Client: The target is a putative bacterial pre-16S rRNA nuclease, and the site spans strands, neighboring loops and parts of helices.

Target sequence: MSYFVIEPKDYNLRFMRKTAKLEYYLGLDYGRSKVGLAVADSETKIAFAHKTIYNNKNFIETLRGIVKEEQIDRIIIGKLNYAGENKKAFEAEEIGETLEKELGIAVEYQEEMFSTKMAENNLKERGAKKIKKLDNQEAARIILQSWLDKSEK

Starting minibinder, 66 residues: PSYSDYGVEERHKLRRVVKYVKDTVDREGPGARERAIREGVEYLLQFIDYSAEDIEETVREMLAQL

Here is the predicted structure of the unmutated complex.
């Protein structure tokens, strides 16, 4: 493994040569009433919780705005393939096809297992308040990070 | 400010700094954390129109998510 220590001022010049390949990713924790969002990029490959939005009649248009603002190149949707959850996995694929069609954006699916439970535990370990309000965003972060980790080869 | 209050390009640079801090601590141990944060904040001040204190708070909140 080869790397070097760069003074903060010089850090930009090295990484600016890579900006032409920079891609932005949006992770989705799709729920019946709320949808959690997380963002990442192809350079750093670290996901961060971003927003929670309502899954209402305006959902597609709200997401269209976010995709444009955040310059998203690909959406990653959590899909539960656990026993007894086939209906939810089918719903994730259905919304993914709708988003691909309506937004003209690439969509992939990340199998999620225990992501909601992990989100709650992570928030408790970090001393977060209002855990119920933030758990959708944290679940989205976990989904997106899992996808990034799997794609890192 | 929180992470989501920043613009897209500012958030990308924040992620760069968080990755730098994480990688530095992984390589050199926890004693390097505060130095790496100071270096990262100094870098971010070139691009972000918040105070050093506000930027540092954001960086620490992001690190806590890891």
């Amino acid at each position: 493994m080869s790397y070097f220590v760069i003074e903060p001022k010089d850090y930009n010049l090295r990484f600016m040569r890579k900006t032409a390949k920079l891609e932005y990713y949006l992770g989705l924790d799709y729920g019946r009433s709320k949808v959690g969002l997380a963002v990442a990029d192809s350079e750093t490959k670290i996901a961060f919780a971003h927003k929670t939005i309502y899954n209402n009649k305006n959902f597609i248009e709200t997401l269209r705005g976010i995709v444009k603002e955040e310059q998203i190149d690909r959406i990653i949707i959590g899909k539960l393939n656990y026993a007894g959850e086939n209906k939810k996995a089918f719903e994730a694929e259905e919304i993914g096809e709708t988003l691909e069609k309506e937004l003209g954006i690439a969509v992939e699916y990340q199998e999620e297992m225990f992501s909601t439970k992990m989100a709650e535990n992570n928030l408790k370990e970090r001393g977060a308040k209002k855990i119920k309000k933030l758990d959708n965003q944290e679940a989205a972060r976990i989904i997106l990070q899992s996808w990034l980790d799997k794609s890192e080869k | 400010p929180s992470y989501s209050d920043y613009g897209v390009e500012e958030r990308h640079k924040l992620r760069r700094v968080v990755k730098y801090v994480k990688d530095t601590v992984d390589r050199e141990g926890p004693g390097a954390r505060e130095r790496a944060i100071r270096e990262g904040v100094e870098y971010l001040l070139q691009f972000i129109d918040y105070s050093a204190e506000d930027i540092e708070e954001t960086v620490r909140e992001m690190l806590a998510q890891l």

How do they meet?

Consultant: The binder's first helix lies across target F48 and the acidic D41, E43 and E70. Its third helix and both end loops also reach F48. All structures and binding changes here are computed predictions, not laboratory measurements.

Client: What happens with K19P and R27Q, both in helix 1?

Consultant: Predicted binding is reduced. Binder K19 rests against target T44 and I46, whereas proline touches I46 and F48, and the binder shifts. Position 27 has no stable contact either way. Proline probably distorts the helix, though the two edits aren't separated.

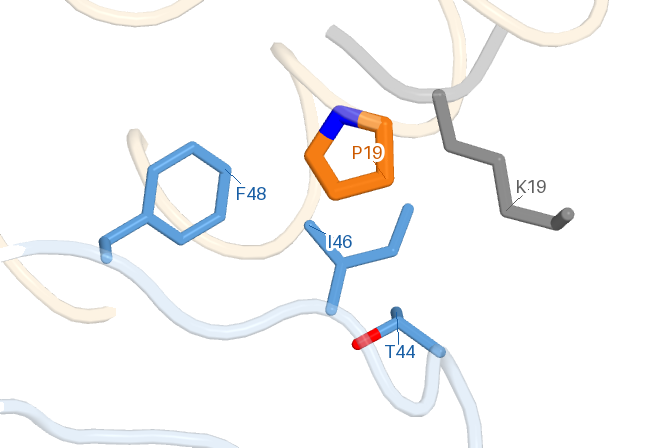
K19P near target T44, I46 and F48, with the old side chain gray, the new one orange and target residues blue. Dashes in these pictures mark polar contacts in a single prediction; the text goes by what most predictions agree on, which may be fewer bonds.

Client: And R15F with R16T, in the same helix?

Consultant: Predicted affinity decreases sharply. Binder R15 forms a salt bridge with target D41 and lies against T44 and F48, while R16 pairs with target E43. The variant has no reliable placement. Removing two positive charges facing acidic residues is a plausible cause.

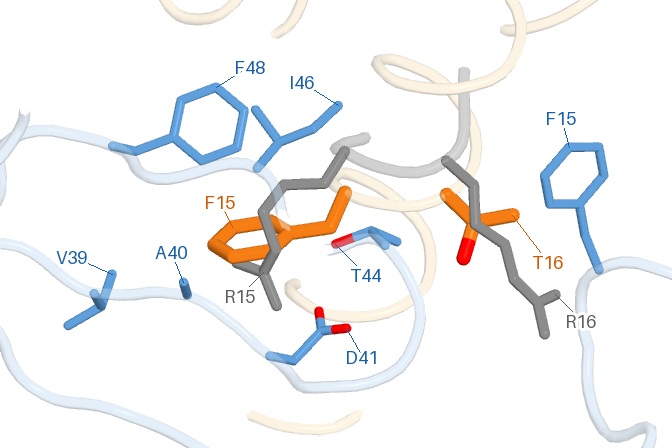
R15F and R16T, with target residues including D41, T44 and F48.

Client: What about R15K alone?

Consultant: It is a far poorer predicted binder, again without a dependable pose. Lysine keeps the charge, so I infer that arginine's reach and flat, hydrogen-bonding guanidinium group matter between target D41 and F48.

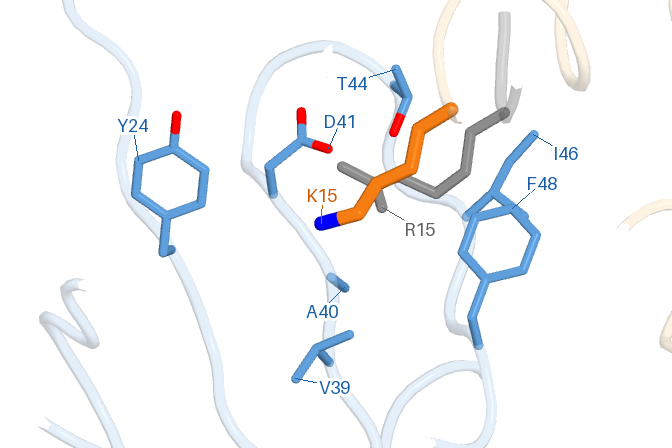
R15K beside target D41, T44 and F48.

Client: How does K19L fare?

Consultant: Predicted binding is essentially unchanged. Despite a shifted pose, leucine touches target T44 and I46 as lysine does. That suggests this position uses its hydrocarbon portion more than its charge. The edit isn't kept.

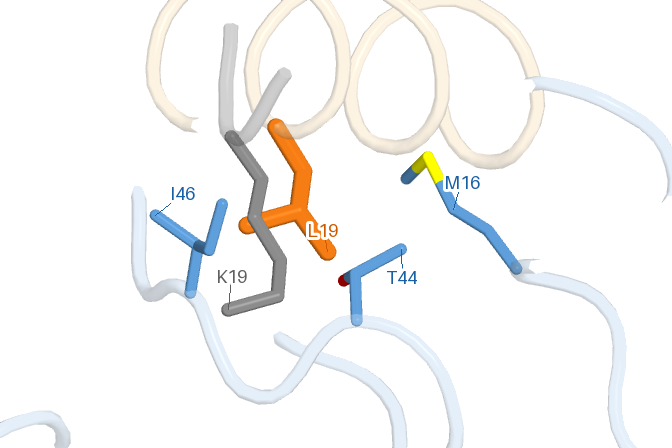
K19L beside target T44 and I46.

Client: Suppose helix 1 takes R11L and K19R together?

Consultant: The modelled interaction stays about as strong, and neither edit is retained. Leucine gives up binder R11's salt bridge and only grazes target E70. Binder R19 keeps the contact with target I46 and hydrogen-bonds to the T44 backbone. A gain might offset a loss, or both might be small.

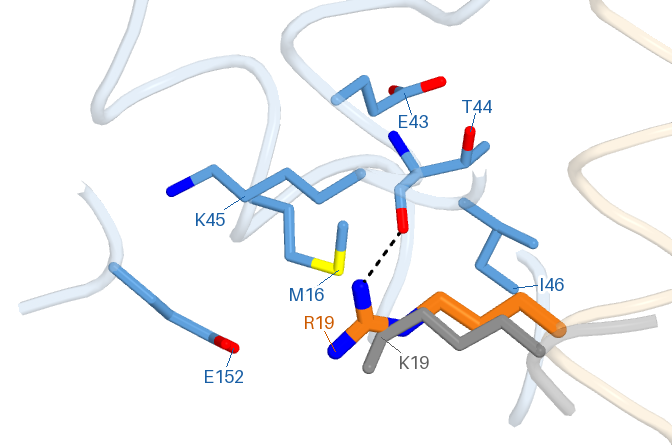
K19R near target T44 and I46.

Client: What do R15Q and R27N do?

Consultant: The modelled interaction gets weaker. Glutamine still touches target F48 but loses D41 and T44. The binder shifts, and its H12 loses a hydrogen bond to target E43. Since position 27 still makes no lasting contact, the missing D41 salt bridge is the likelier cause.

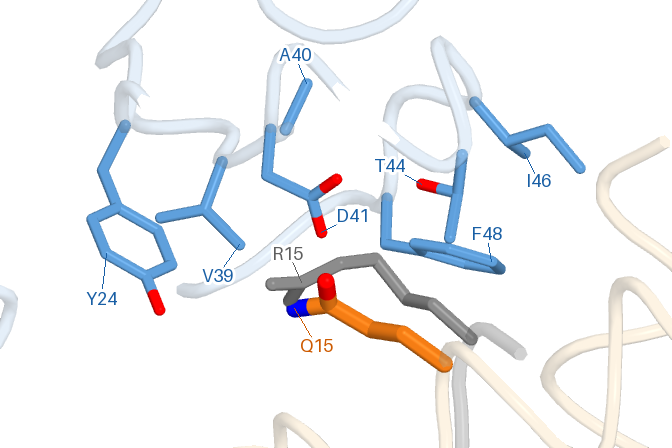
R15Q with target D41, T44 and F48.

Client: Over in helix 3, what about Q65N?

Consultant: Predicted affinity decreases. Glutamine leans on target R126, and the shorter asparagine keeps that contact and even adds a hydrogen bond to it. The contacts don't explain this decline.

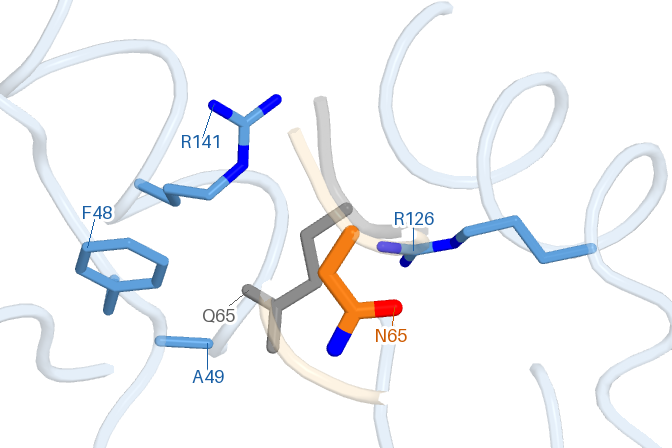
Q65N near target A49, R126 and R141.

Client: And R16M with E39D in helix 2?

Consultant: Predicted binding is greatly reduced. Binder R16 pairs with target E43 and lies against target Y11 and F15, whereas methionine merely brushes T44 in a shifted pose. Neither acid at binder position 39 steadily touches the target, so losing the arginine probably matters more, although it isn't isolated.

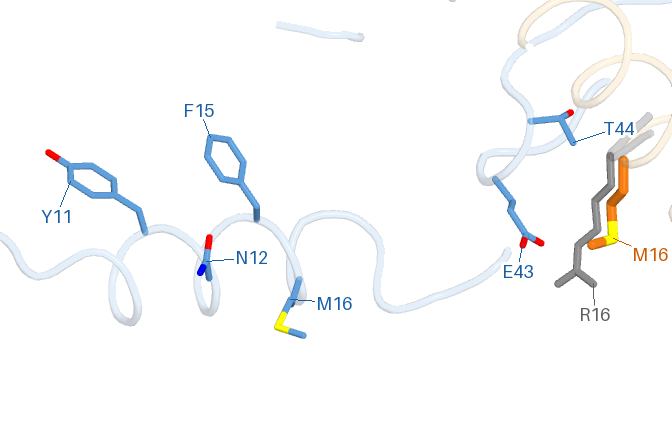
R16M among target Y11, F15, E43 and T44.

Client: What does Y20F do in helix 1?

Consultant: Predicted affinity is about the same, so the starting sequence remains the best design so far. Binder Y20 only skims target Y11, and phenylalanine has no consistent contact as the pose shifts. The hydroxyl appears to contribute little.

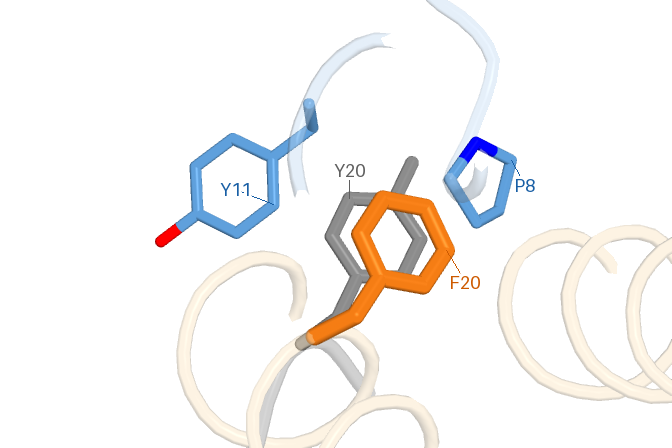
Y20F near target P8 and Y11.

Client: How about Y3F, in the opening loop, with Y20K?

Consultant: This is a better predicted binder and becomes the best design so far, carrying both edits forward. Binder F3 keeps tyrosine's contacts with target V39 and F48, while K20 settles against target Y11. The pose shifts: binder S4 reaches target K51, binder V8 reaches target E69, and binder Q65's backbone hydrogen-bonds to target R141, although R15 loses some packing. Phenylalanine may suit that nonpolar patch better, but neither edit can take the credit alone.

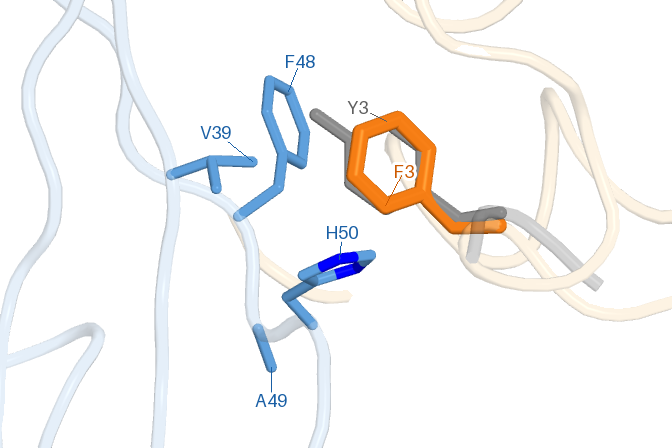
Y3F beside target V39, F48 and H50.

Client: On that design, what does V18L do in helix 1?

Consultant: The modelled interaction gets much weaker. Both side chains touch target F48, but binder Q65's backbone hydrogen bond to target R141 disappears. Perhaps the larger leucine crowds the cluster around F48 and disturbs helix 3.

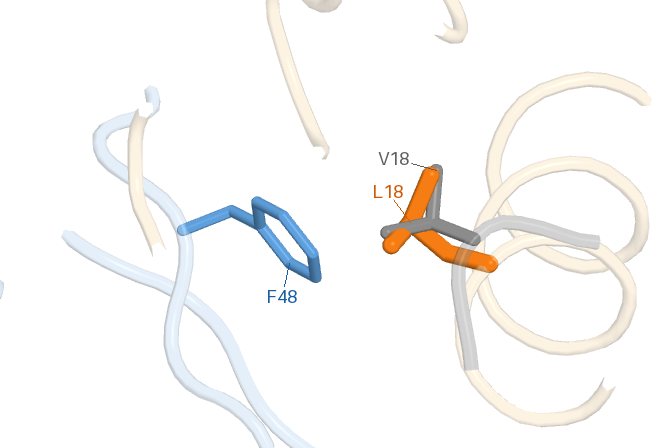
V18L against target F48.

Client: And Q65M?

Consultant: Predicted affinity decreases steeply. In the best design so far, binder Q65 hydrogen-bonds to the backbone of target A49 and rests against R126 and R141. Methionine retains only the backbone bond to R141. Given the earlier asparagine result, both glutamine's amide and its length seem to matter.

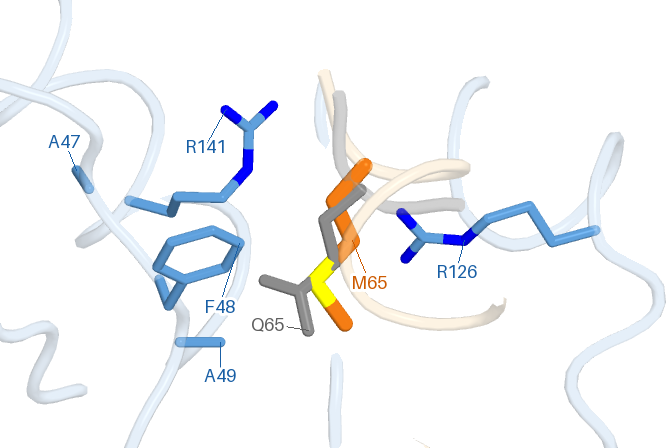
Q65M with target A49, R126 and R141.

Client: What comes of F3W with K19R?

Consultant: The variant is a poorer predicted binder. Tryptophan keeps target V39 and F48 and adds a hydrogen bond to H50, while arginine again bonds to the target's T44 backbone. However, binder S4 loses target H50 and K51, and binder V8 loses target E69. The bulky indole may displace the opening loop, though the edits' effects can't be separated.

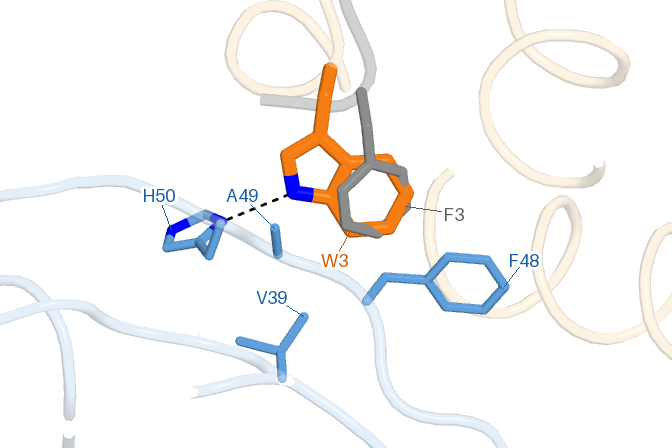
F3W beside target V39, F48 and H50.

Client: What about M62Q in helix 3?

Consultant: Predicted binding is strongly reduced. Glutamine touches target F48 as methionine does, but binder L66 loses that ring, and binder Q65 loses its bond to target A49. A polar amide probably fits badly in this hydrophobic cluster, unsettling its neighbors.

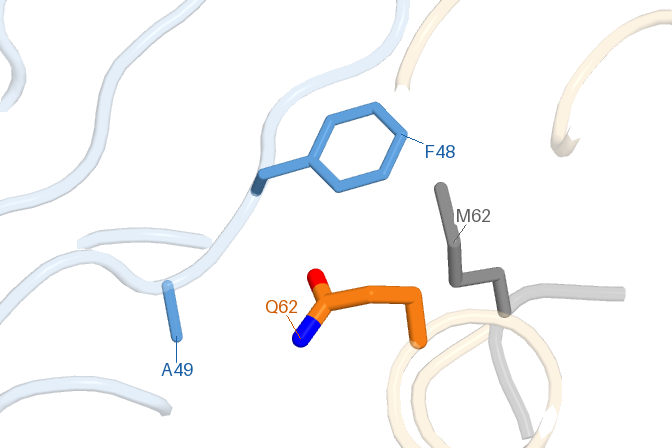
M62Q near target F48 and A49.

Client: Back in helix 1, how does H12R fare?

Consultant: Predicted affinity increases, and the edit joins Y3F and Y20K in the best design so far. Just before this edit, histidine only brushes target L13, L22, Y24, D41 and E43. Arginine lies against target Y24 and hydrogen-bonds to Q71 and the E70 backbone. Its length and multiple donors apparently turn loose proximity into defined contacts.

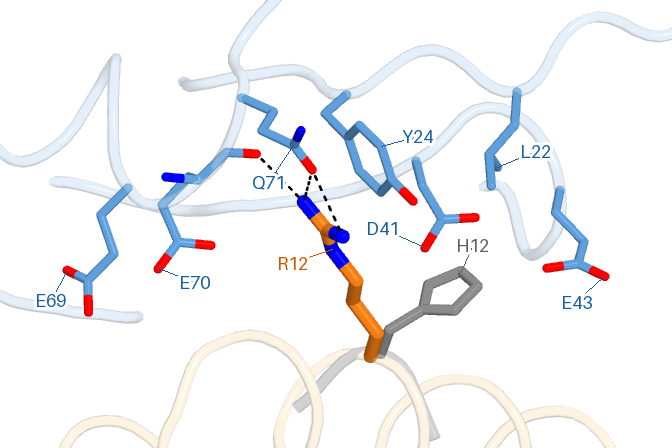
H12R among target Y24, E70 and Q71.

Client: And V8K, a helical turn earlier?

Consultant: The modelled interaction gets weaker. Valine sits against target E69 and E70, whereas lysine touches E70 and Q71 without forming a salt bridge. New contacts with target Y11 elsewhere don't make up the difference. Compact packing seems more useful here than added charge.

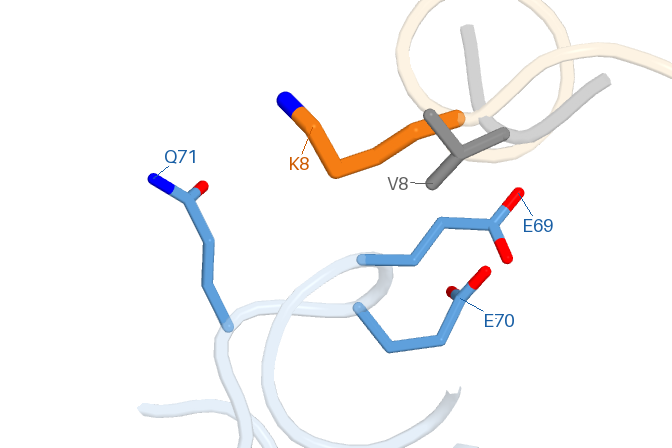
V8K beside target E69, E70 and Q71.

Client: What does R11E do?

Consultant: It gives a much poorer predicted binder, with no trustworthy placement. Binder R11 touches target H50 and forms a salt bridge with E70. Glutamate would probably be repelled by target E69 and E70. Leucine is tolerated here alongside K19R in the starting design, so reversing the charge may cost more than removing it.

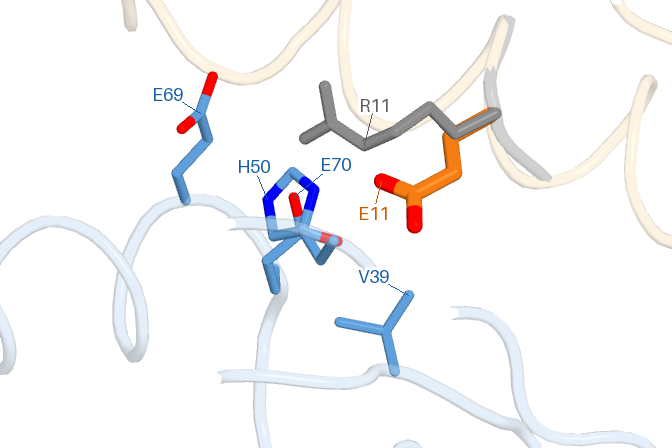
R11E laid onto the earlier design's pose, near target H50, E69 and E70.

Client: Which design is best overall?

Consultant: The one carrying Y3F, H12R and Y20K. Its predicted binding is greatly improved over the start, and its interface is modelled with confidence.

Final sequence: PSFSDYGVEERRKLRRVVKKVKDTVDREGPGARERAIREGVEYLLQFIDYSAEDIEETVREMLAQL

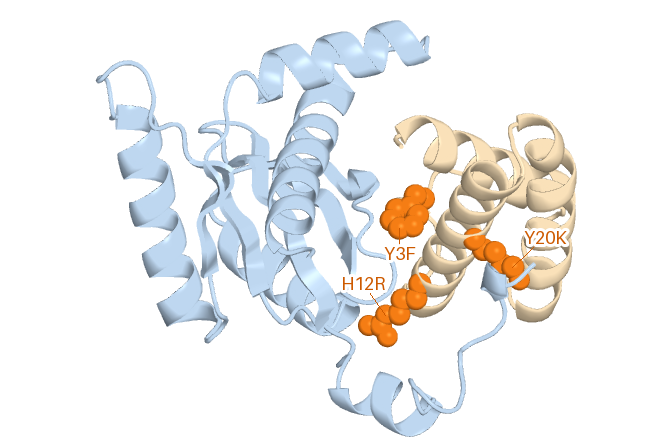
The final complex, with the target pale blue, the binder pale orange and the side chains changed by Y3F, H12R and Y20K as orange spheres.

Client: So what does this target want from a binder?

Consultant: The predictions favor a closely fitted hydrophobic cluster around target F48, made of binder F3, V18, M62 and L66. Beside it, they favor binder arginines at 11, 15 and 16, pairing with target E70, D41 and E43 respectively, and another at 12 reaching target Y24, Q71 and the E70 backbone. Binder position 8 suits a compact valine, and 65 suits a glutamine that reaches the target's A49 backbone. Position 19 accepts lysine or leucine, while the benefit of F3 and K20 is seen only as a pair.

They argue against extra bulk at binder position 18 and possibly 3, a polar amide at 62, lysine at 8, an acid at 11 and probably proline within helix 1. They also disfavor shortening Q65 or removing its amide, probably losing R16, and replacing R15, even with a lysine of the same charge.